Side-chain substitutions in a minibinder against a Pseudoalteromonas GGDEF domain-containing protein

The target is a GGDEF domain-containing protein from Pseudoalteromonas, possibly just one domain of it, and the binder is a 64-residue miniprotein. All structures and effects on binding described here come from computation rather than experiment.

Target sequence: MKKRLQKTLRECIKHNKHLVLMMIDLDKFKPINDTYGHEAGDKVLIETAHRFKTLFHEQNDMCIRLGGDEFIVARQVNTFNKAATLEQATTLLKELQQQVSISNTKTCAVGASIGIAVAPTDGTELHELMHNGDKTLYHVKETGRGKVAFYDDIKN

Starting binder: MKFEVIDVDGDFVDFKLNGEEAMAVYDRENNTVTLYQELGIPPKFTDDDLEWAKEKVLEYIKSQ

Backbone model:
């Protein structure tokens, strides 16, 4: 995994492209397990994985999981467009917030929080880029959750 | 469970757990490990598997 991410980042820098790193946390996932059991939580995670793969299915996309309710999307783009990236992240946010069927008679939903860092502007090394994405996600979680932020907007 | 280190590059550790590849990042300041795995359907590791793997990565790092 690391070699693929580092190779992608190096190729972005070499070819004057950009790597968009989205750090995602699912809000309120633990209560689903506590209320409905681990089978329900597993169904939520499976549906969440489908939603990520549907939206980020391009050859230049990587979808990564950090544990129970944390995810990363890495997307290589030729030209960084902040408005377009915000639209993509907002679409992901809305998709993740949709109801999930956990039984024939029950649905539930999670929230999501998204922090974005963009290479090379927000870092040219993988550890730096990931750190800055995580700082941005932390900021989102501390300022109300359920939204998208860019590292460039919070770095001061 | 079967844990195997594939490669180490600074604070990055590529490893296999039961044949499935993942990456760990070691935080030297806090002495903690975060694990990263490519998203699968269904998920490839339980939270217990990930917690066990964090301990194994820390043991490996300390043994170097």
């Amino acid at each position: 995994m690391k070699k693929r991410l580092q190779k992608t980042l190096r190729e972005c820098i070499k070819h004057n492209k950009h790597l968009v790193l989205m750090m995602i946390d699912l809000d309120k996932f633990k209560p689903i397990n506590d209320t409905y059991g681990h089978e329900a939580g597993d169904k939520v995670l499976i549906e969440t994985a489908h939603r990520f793969k549907t939206l980020f299915h391009e050859q230049n996309d990587m979808c990564i999981r950090l544990g129970g309710d944390e995810f990363i999307v890495a997307r290589q783009v030729n030209t960084f467009n902040k408005a377009a990236t915000l639209e993509q992240a907002t679409t992901l946010l809305k998709e993740l917030q949709q109801q999930v069927s956990i039984s024939n008679t029950k649905t539930c939903a999670v929230g999501a929080s998204i922090g974005i860092a963009v290479a090379p502007t927000d870092g040219t090394e993988l550890h730096e880029l990931m750190h800055n994405g995580d700082k941005t996600l932390y900021h989102v979680k501390e300022t109300g959750r359920g939204k998208v932020a860019f590292y460039d907007d919070i770095k001061n | 469970m079967k844990f195997e280190v594939i490669d180490v590059d600074g604070d990055f550790v590529d490893f296999k757990l039961n044949g499935e590849e993942a990456m760990a990042v070691y935080d030297r300041e806090n002495n903690t490990v975060t694990l990263y795995q490519e998203l699968g359907i269904p998920p490839k590791f339980t939270d217990d598997d990930l917690e066990w793997a964090k301990e194994k990565v820390l043991e490996y790092i300390k043994s170097q």

The binder's fourth strand and the following loop lie along a target strand, with backbone hydrogen bonds from binder Gln37 to target Arg65 and from binder Leu39 to target Cys63. Leu39 also packs among the target's Ala49, Phe52, Ile64 and Phe71, while binder Tyr36 rests on Met1, Ile64, Leu66, Ile72 and Met130. Binder Asp9, Phe12 and Met23 gather around the target's Lys2. Each trial modifies the parent, meaning the best design so far, and is compared with it.

Trial 1 makes F12Y in the binder's second strand, and the calculation is indifferent to it. Tyrosine packs on the target's Lys2 and Leu126 as phenylalanine does, and its hydroxyl gains no partner. Binder Tyr36 loses touch with target Met1 at no evident cost. The parent stays.

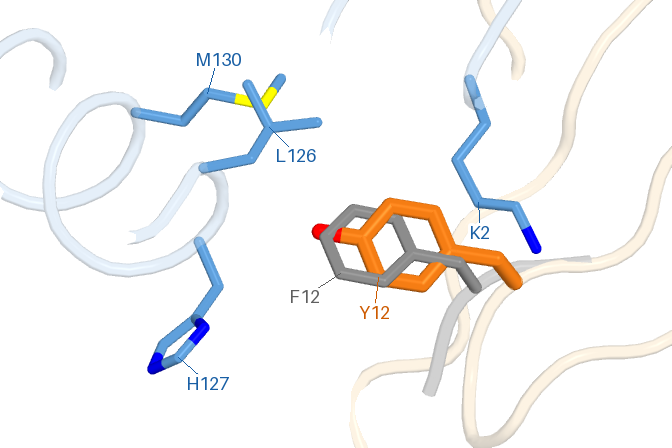
F12Y beside target Lys2, Leu126, His127 and Met130, with the old side chain in gray, the new one in orange and target residues in blue. The close-ups each come from a single predicted structure, whose polar contacts are dashed; the discussion ignores those that don't recur across predictions.

Trial 2 combines D9E, F12Y and P42W, and is predicted to destabilize the complex. In the parent, first-strand Asp9 forms a salt bridge with target Lys2, and loop residue Pro42 has no steady contact. The variant cannot be placed reliably. Since F12Y is tolerated alone, suspicion falls on the longer acid or the bulky tryptophan, but their effects cannot be separated. All three are dropped.

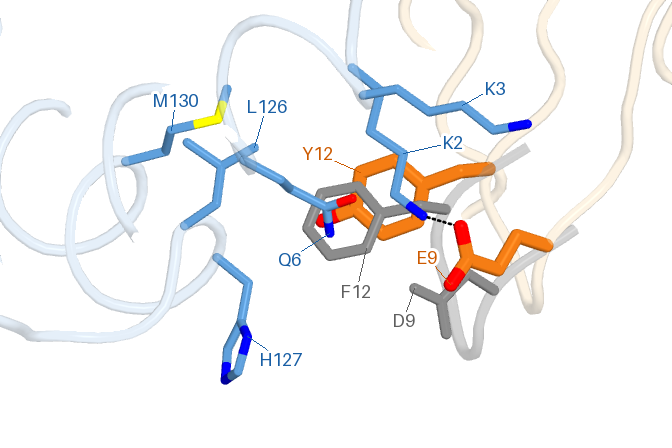
F12Y and D9E near target Lys2, Lys3, Gln6 and Leu126.

Trial 3, L50G in the binder's helix, leaves predicted stability about the same. Leucine only grazes target Gly67, and glycine makes no steady contact, so the interface has little to lose here. The parent is retained.

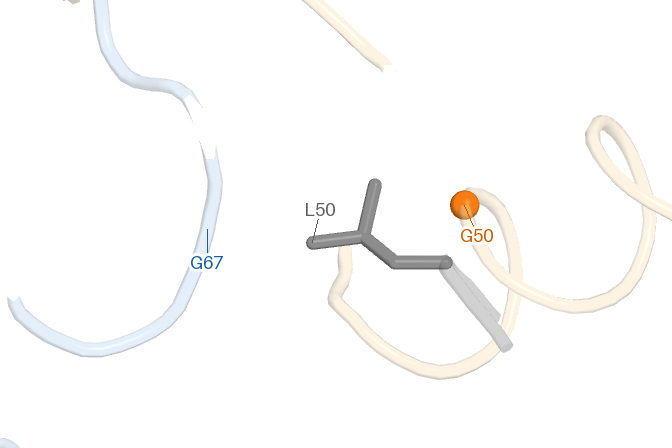
L50G with target Gly67.

Trial 4 introduces L35N, Q37F and L39P, a set disfavored by the calculation. In the parent, Leu35 only brushes target Arg65 and Leu66, but Gln37 and Leu39 make the backbone bonds to the target strand. The variant has no dependable binding pose. Proline lacks an amide hydrogen and cannot reach as far as leucine, which makes L39P a plausible cause, though it is not tested alone. The set is discarded.

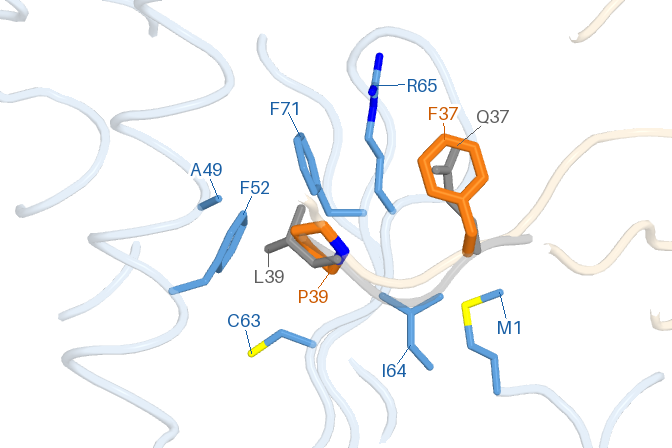
L39P and Q37F near target Ala49, Phe52, Cys63, Arg65 and Phe71.

Trial 5 tests I41S, which is predicted to destabilize the complex. From the loop after the fourth strand, Ile41 packs on Ala49 and His50 in a target helix. With serine, the binder's position becomes uncertain, probably because a small polar group cannot cover that surface. Isoleucine stays.

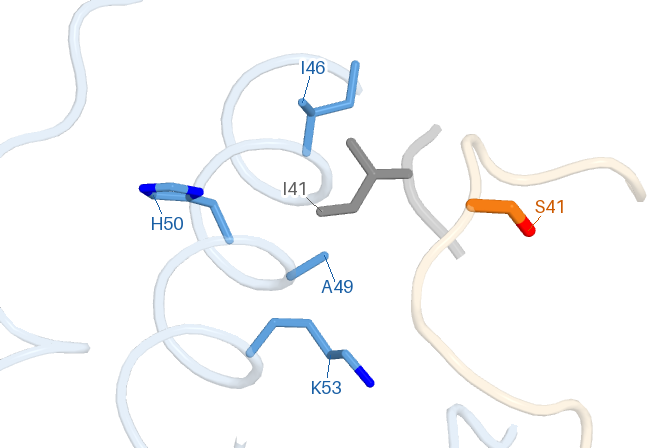
I41S facing target Ile46, Ala49, His50 and Lys53.

In trial 6, P43R in the same loop is disfavored by the calculation. Pro43 packs on target Arg65, whereas the arginine variant yields no trustworthy pose. Losing the proline ring may loosen the loop, and a positive charge near Arg65 could add to the cost. Proline is kept.

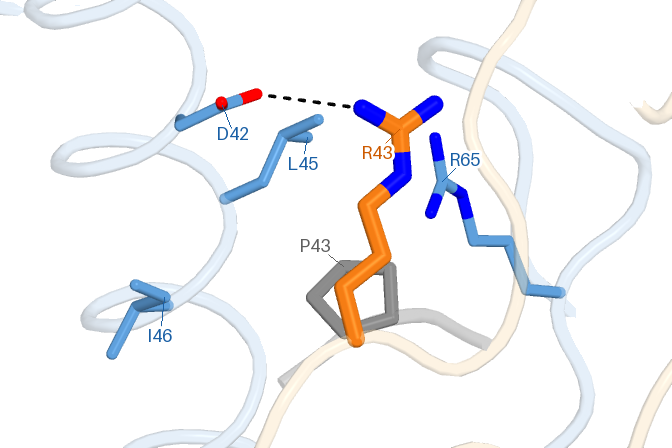
P43R near target Asp42, Leu45, Ile46 and Arg65.

Trial 7 shortens an acid in the third strand with E21D, and is predicted to stabilize the complex. Neither glutamate nor aspartate contacts the target steadily, so direct contacts do not explain the result. Elsewhere, binder Asp14 gains a hydrogen bond to the backbone of target Lys2, while binder Tyr36 leaves Met1. The benefit may come from a small adjustment around the target's N-terminus. This variant becomes the parent.

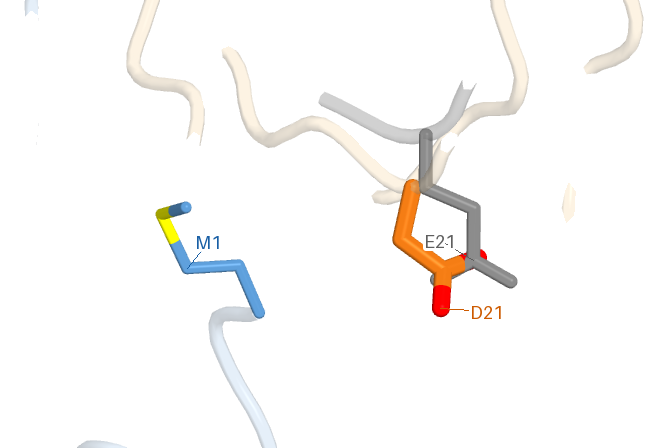
E21D with target Met1.

Trial 8, Q37L in the fourth strand, makes no appreciable difference to the calculation. Leucine keeps the backbone hydrogen bond with target Arg65 but gives up glutamine's packing against it, and binder Met23 picks up target Leu5. The backbone bond appears to matter more here than the side chain. Gln37 remains.

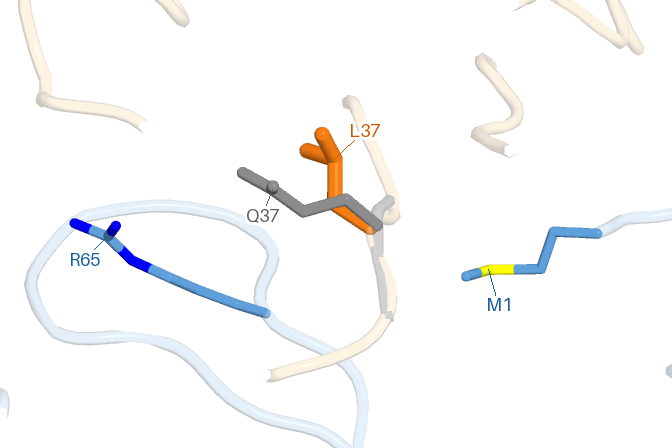
Q37L with target Met1 and Arg65.

Trial 9 makes the neighboring substitution E38L, and the calculation favors it. Glutamate's salt bridge with target Arg4 gives way to leucine packing on Met1, and binder Asp14 gains a hydrogen bond to the Met1 backbone. An exposed salt bridge competes with water and often contributes little, so covering the nonpolar methionine is plausibly the better use of this position. Leu38 is carried forward.

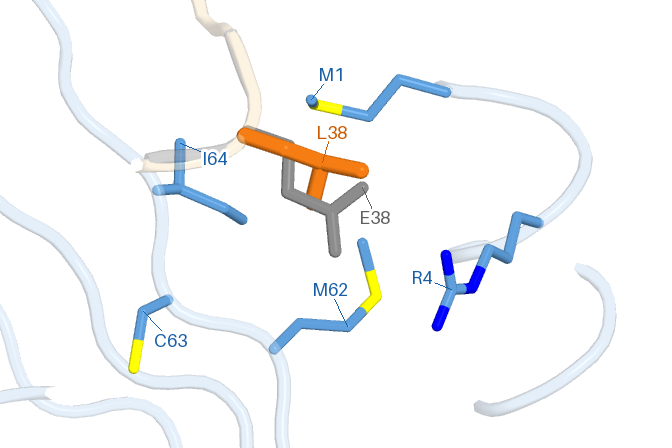
E38L among target Met1, Arg4, Met62, Cys63 and Ile64.

Trial 10 tests L39Q, which is predicted to destabilize the complex severely. In the parent, Leu39 packs on target Ala49, Phe52, Cys63, Arg65 and Phe71, and its backbone bonds to Cys63 and Lys53. No reliable pose emerges with glutamine. It could in principle make the same backbone bonds, so the likely problem is a polar amide in a largely hydrophobic pocket. Leucine is retained.

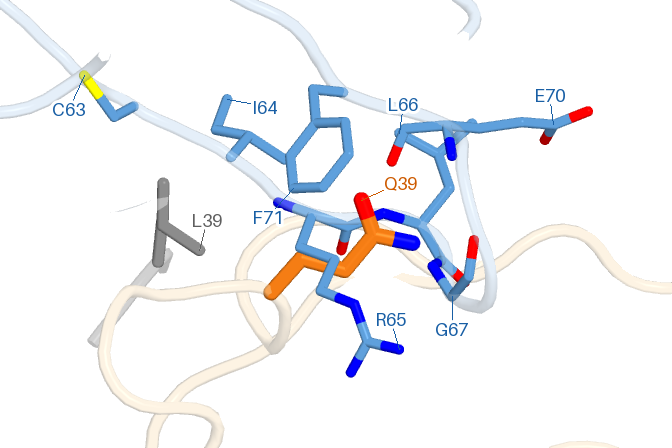
L39Q, with the variant laid onto the parent's pose, near target Cys63, Ile64, Arg65 and Phe71.

In trial 11, P43V is strongly disfavored by the calculation. Pro43 packs on target Ile46 in the current parent, and valine does too, but binder Pro42 loses its contact with Ile46 and binder Leu39 loses its backbone bond to Lys53. These changes seem small for so large a penalty. With arginine and valine both disfavored, the likeliest reading is that proline's constrained backbone shapes the loop. The parent stands.

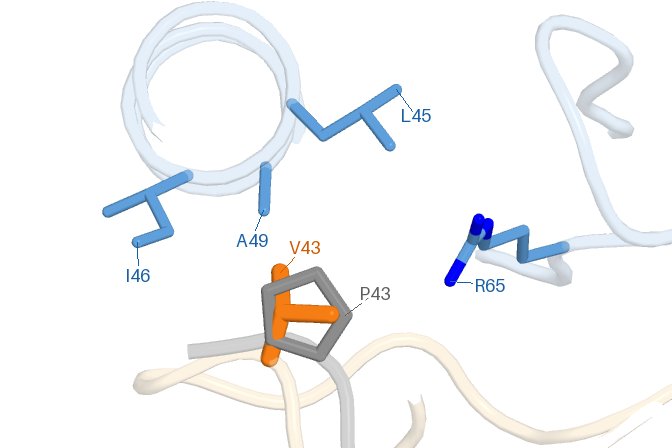
P43V near target Leu45, Ile46, Ala49 and Arg65.

Trial 12 brings together F12W, K16L and G40R, and is predicted to stabilize the complex. Phe12 by now packs on target Lys2, Leu126 and His127, and the larger tryptophan ring keeps these and reaches Met130. Second-strand position 16 has no steady contact before or after, and Arg40 in the loop loses glycine's faint touch on target Ala49. Binder Asp14 and Asp21 gain packing on target Met1, and Asp21 bonds to its backbone. In exchange, binder Pro42 leaves target Ile46, and binder Phe45 and Asp47 lose polar contacts with target Arg65. Tryptophan offers the most visible explanation, but no variant isolates it. All three substitutions enter the parent.

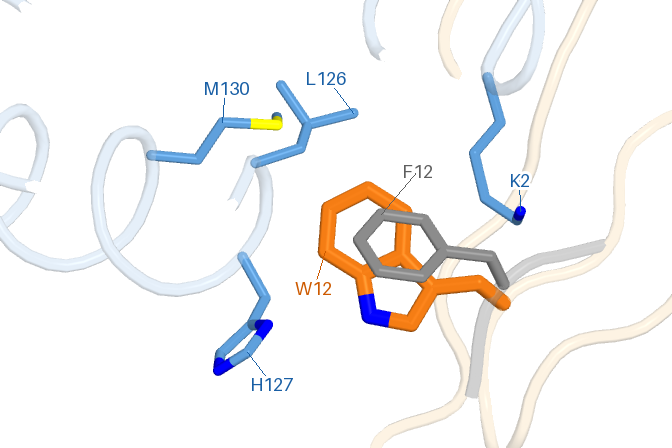
F12W against target Lys2, Leu126, His127 and Met130.

Trial 13 applies D9Q, D14Y and D21V, and a large destabilization is predicted. In the parent, Asp9 pairs with target Lys2, Asp14 hydrogen-bonds to the backbone of Met1, Lys2 and Lys3, and Asp21 bonds to that of Met1. The variant cannot be positioned with confidence. Carboxylates suit the exposed amides and positive charges at the start of this target helix, so removing them together probably costs the binder its hold there, although the share of each is unknown. The aspartates stay.

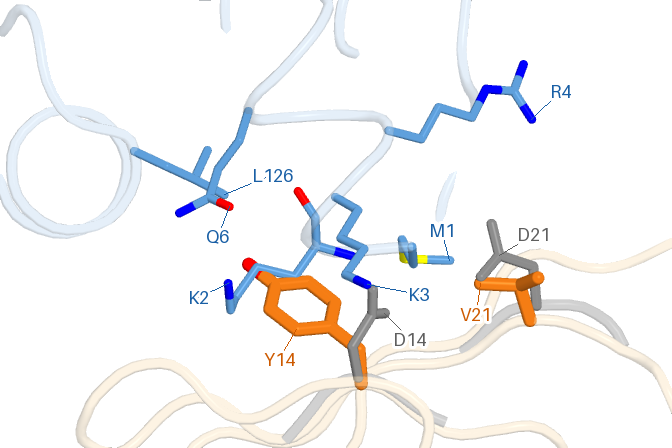
D14Y and D21V, with the variant laid onto the parent's pose, near target Met1, Lys2, Lys3 and Arg4.

Trial 14, E55N in the binder's helix, is essentially neutral in the calculation. Neither residue makes steady contact with the target, consistent with a charge that contributes little to the interface. The parent is unchanged.

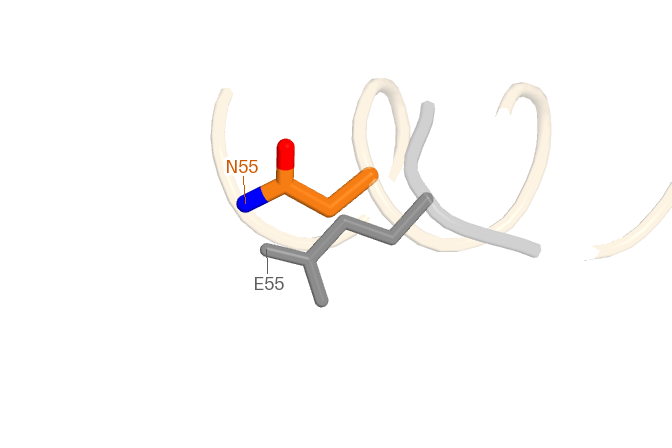
E55N, with no target residue close enough to be drawn.

Trial 15 makes A22L in the third strand, and this is favored by the calculation. Alanine and leucine alike only skim target Met1, and binder Met23 loses its packing on target Leu5, so the contacts do not account for the gain. Leucine may suit the strand or its packing within the binder better. Leu22 is carried forward.

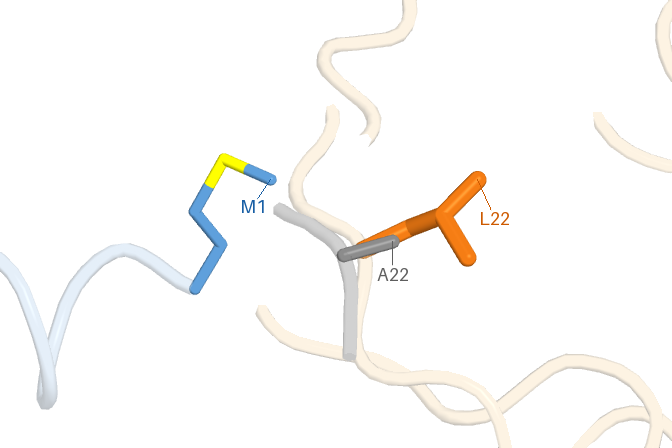
A22L with target Met1.

Trial 16 combines I6T, V33A and L35V, and predicted stability barely moves. In the first strand, position 6 lightly touches target Lys3 with either residue. In the fourth, position 33 has no steady contact, and position 35 still just brushes target Arg65, Leu66 and Gly67. Binder Asp47 regains its salt bridge with Arg65 without evident benefit. These marginal positions tolerate the smaller side chains, and the parent is kept.

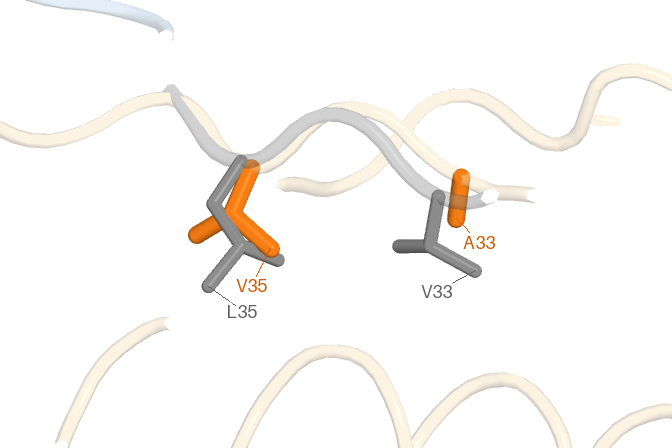
L35V and V33A, with no target residue close enough to be drawn.

The best design is the one from trial 15, carrying F12W, K16L, E21D, A22L, E38L and G40R. The calculation favors it far above the starting design and models its interface with confidence.

Final binder: MKFEVIDVDGDWVDFLLNGEDLMAVYDRENNTVTLYQLLRIPPKFTDDDLEWAKEKVLEYIKSQ

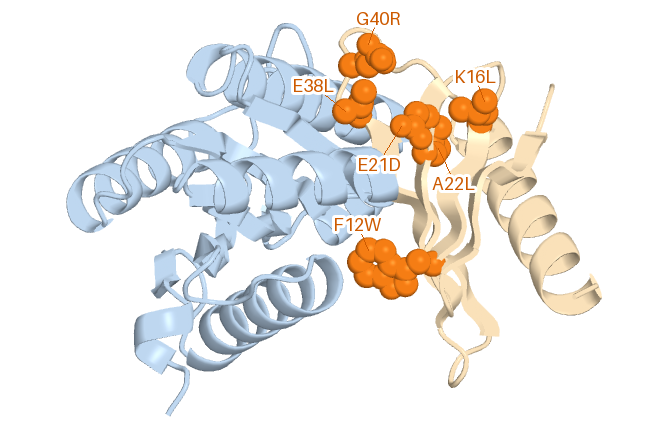
The whole final complex, with the target in pale blue, the binder in pale orange and the side chains that differ from the start as orange spheres.

For this target, the predictions favor a binder that pairs its backbone with Cys63 and Arg65 through positions 39 and 37, with hydrophobic side chains around that pairing. Binder Leu39 fills the pocket by target Ala49, Phe52 and Phe71, Ile41 covers Ala49, His50 and Lys53, and leucine at 38, packing on Met1 and Met62, is preferred to glutamate. An aromatic ring at 12 lies against target Lys2, Leu126 and His127, with tryptophan extending to Met130. Binder Tyr36 and Met23 complete the nonpolar surface, though neither is varied.

At the target's N-terminus, the predictions favor acids: binder Asp7 and Asp9 pair with Lys2, while Asp14 and Asp21 accept hydrogen bonds from the backbone. If the target is one domain of a longer chain, this end may look different in the full protein. The calculation argues against polar side chains at 39 and 41, replacing Pro43, and removing the aspartates at 9, 14 and 21 together, and it finds little to gain from the substitutions tried at the peripheral positions 6, 33, 35, 50 and 55.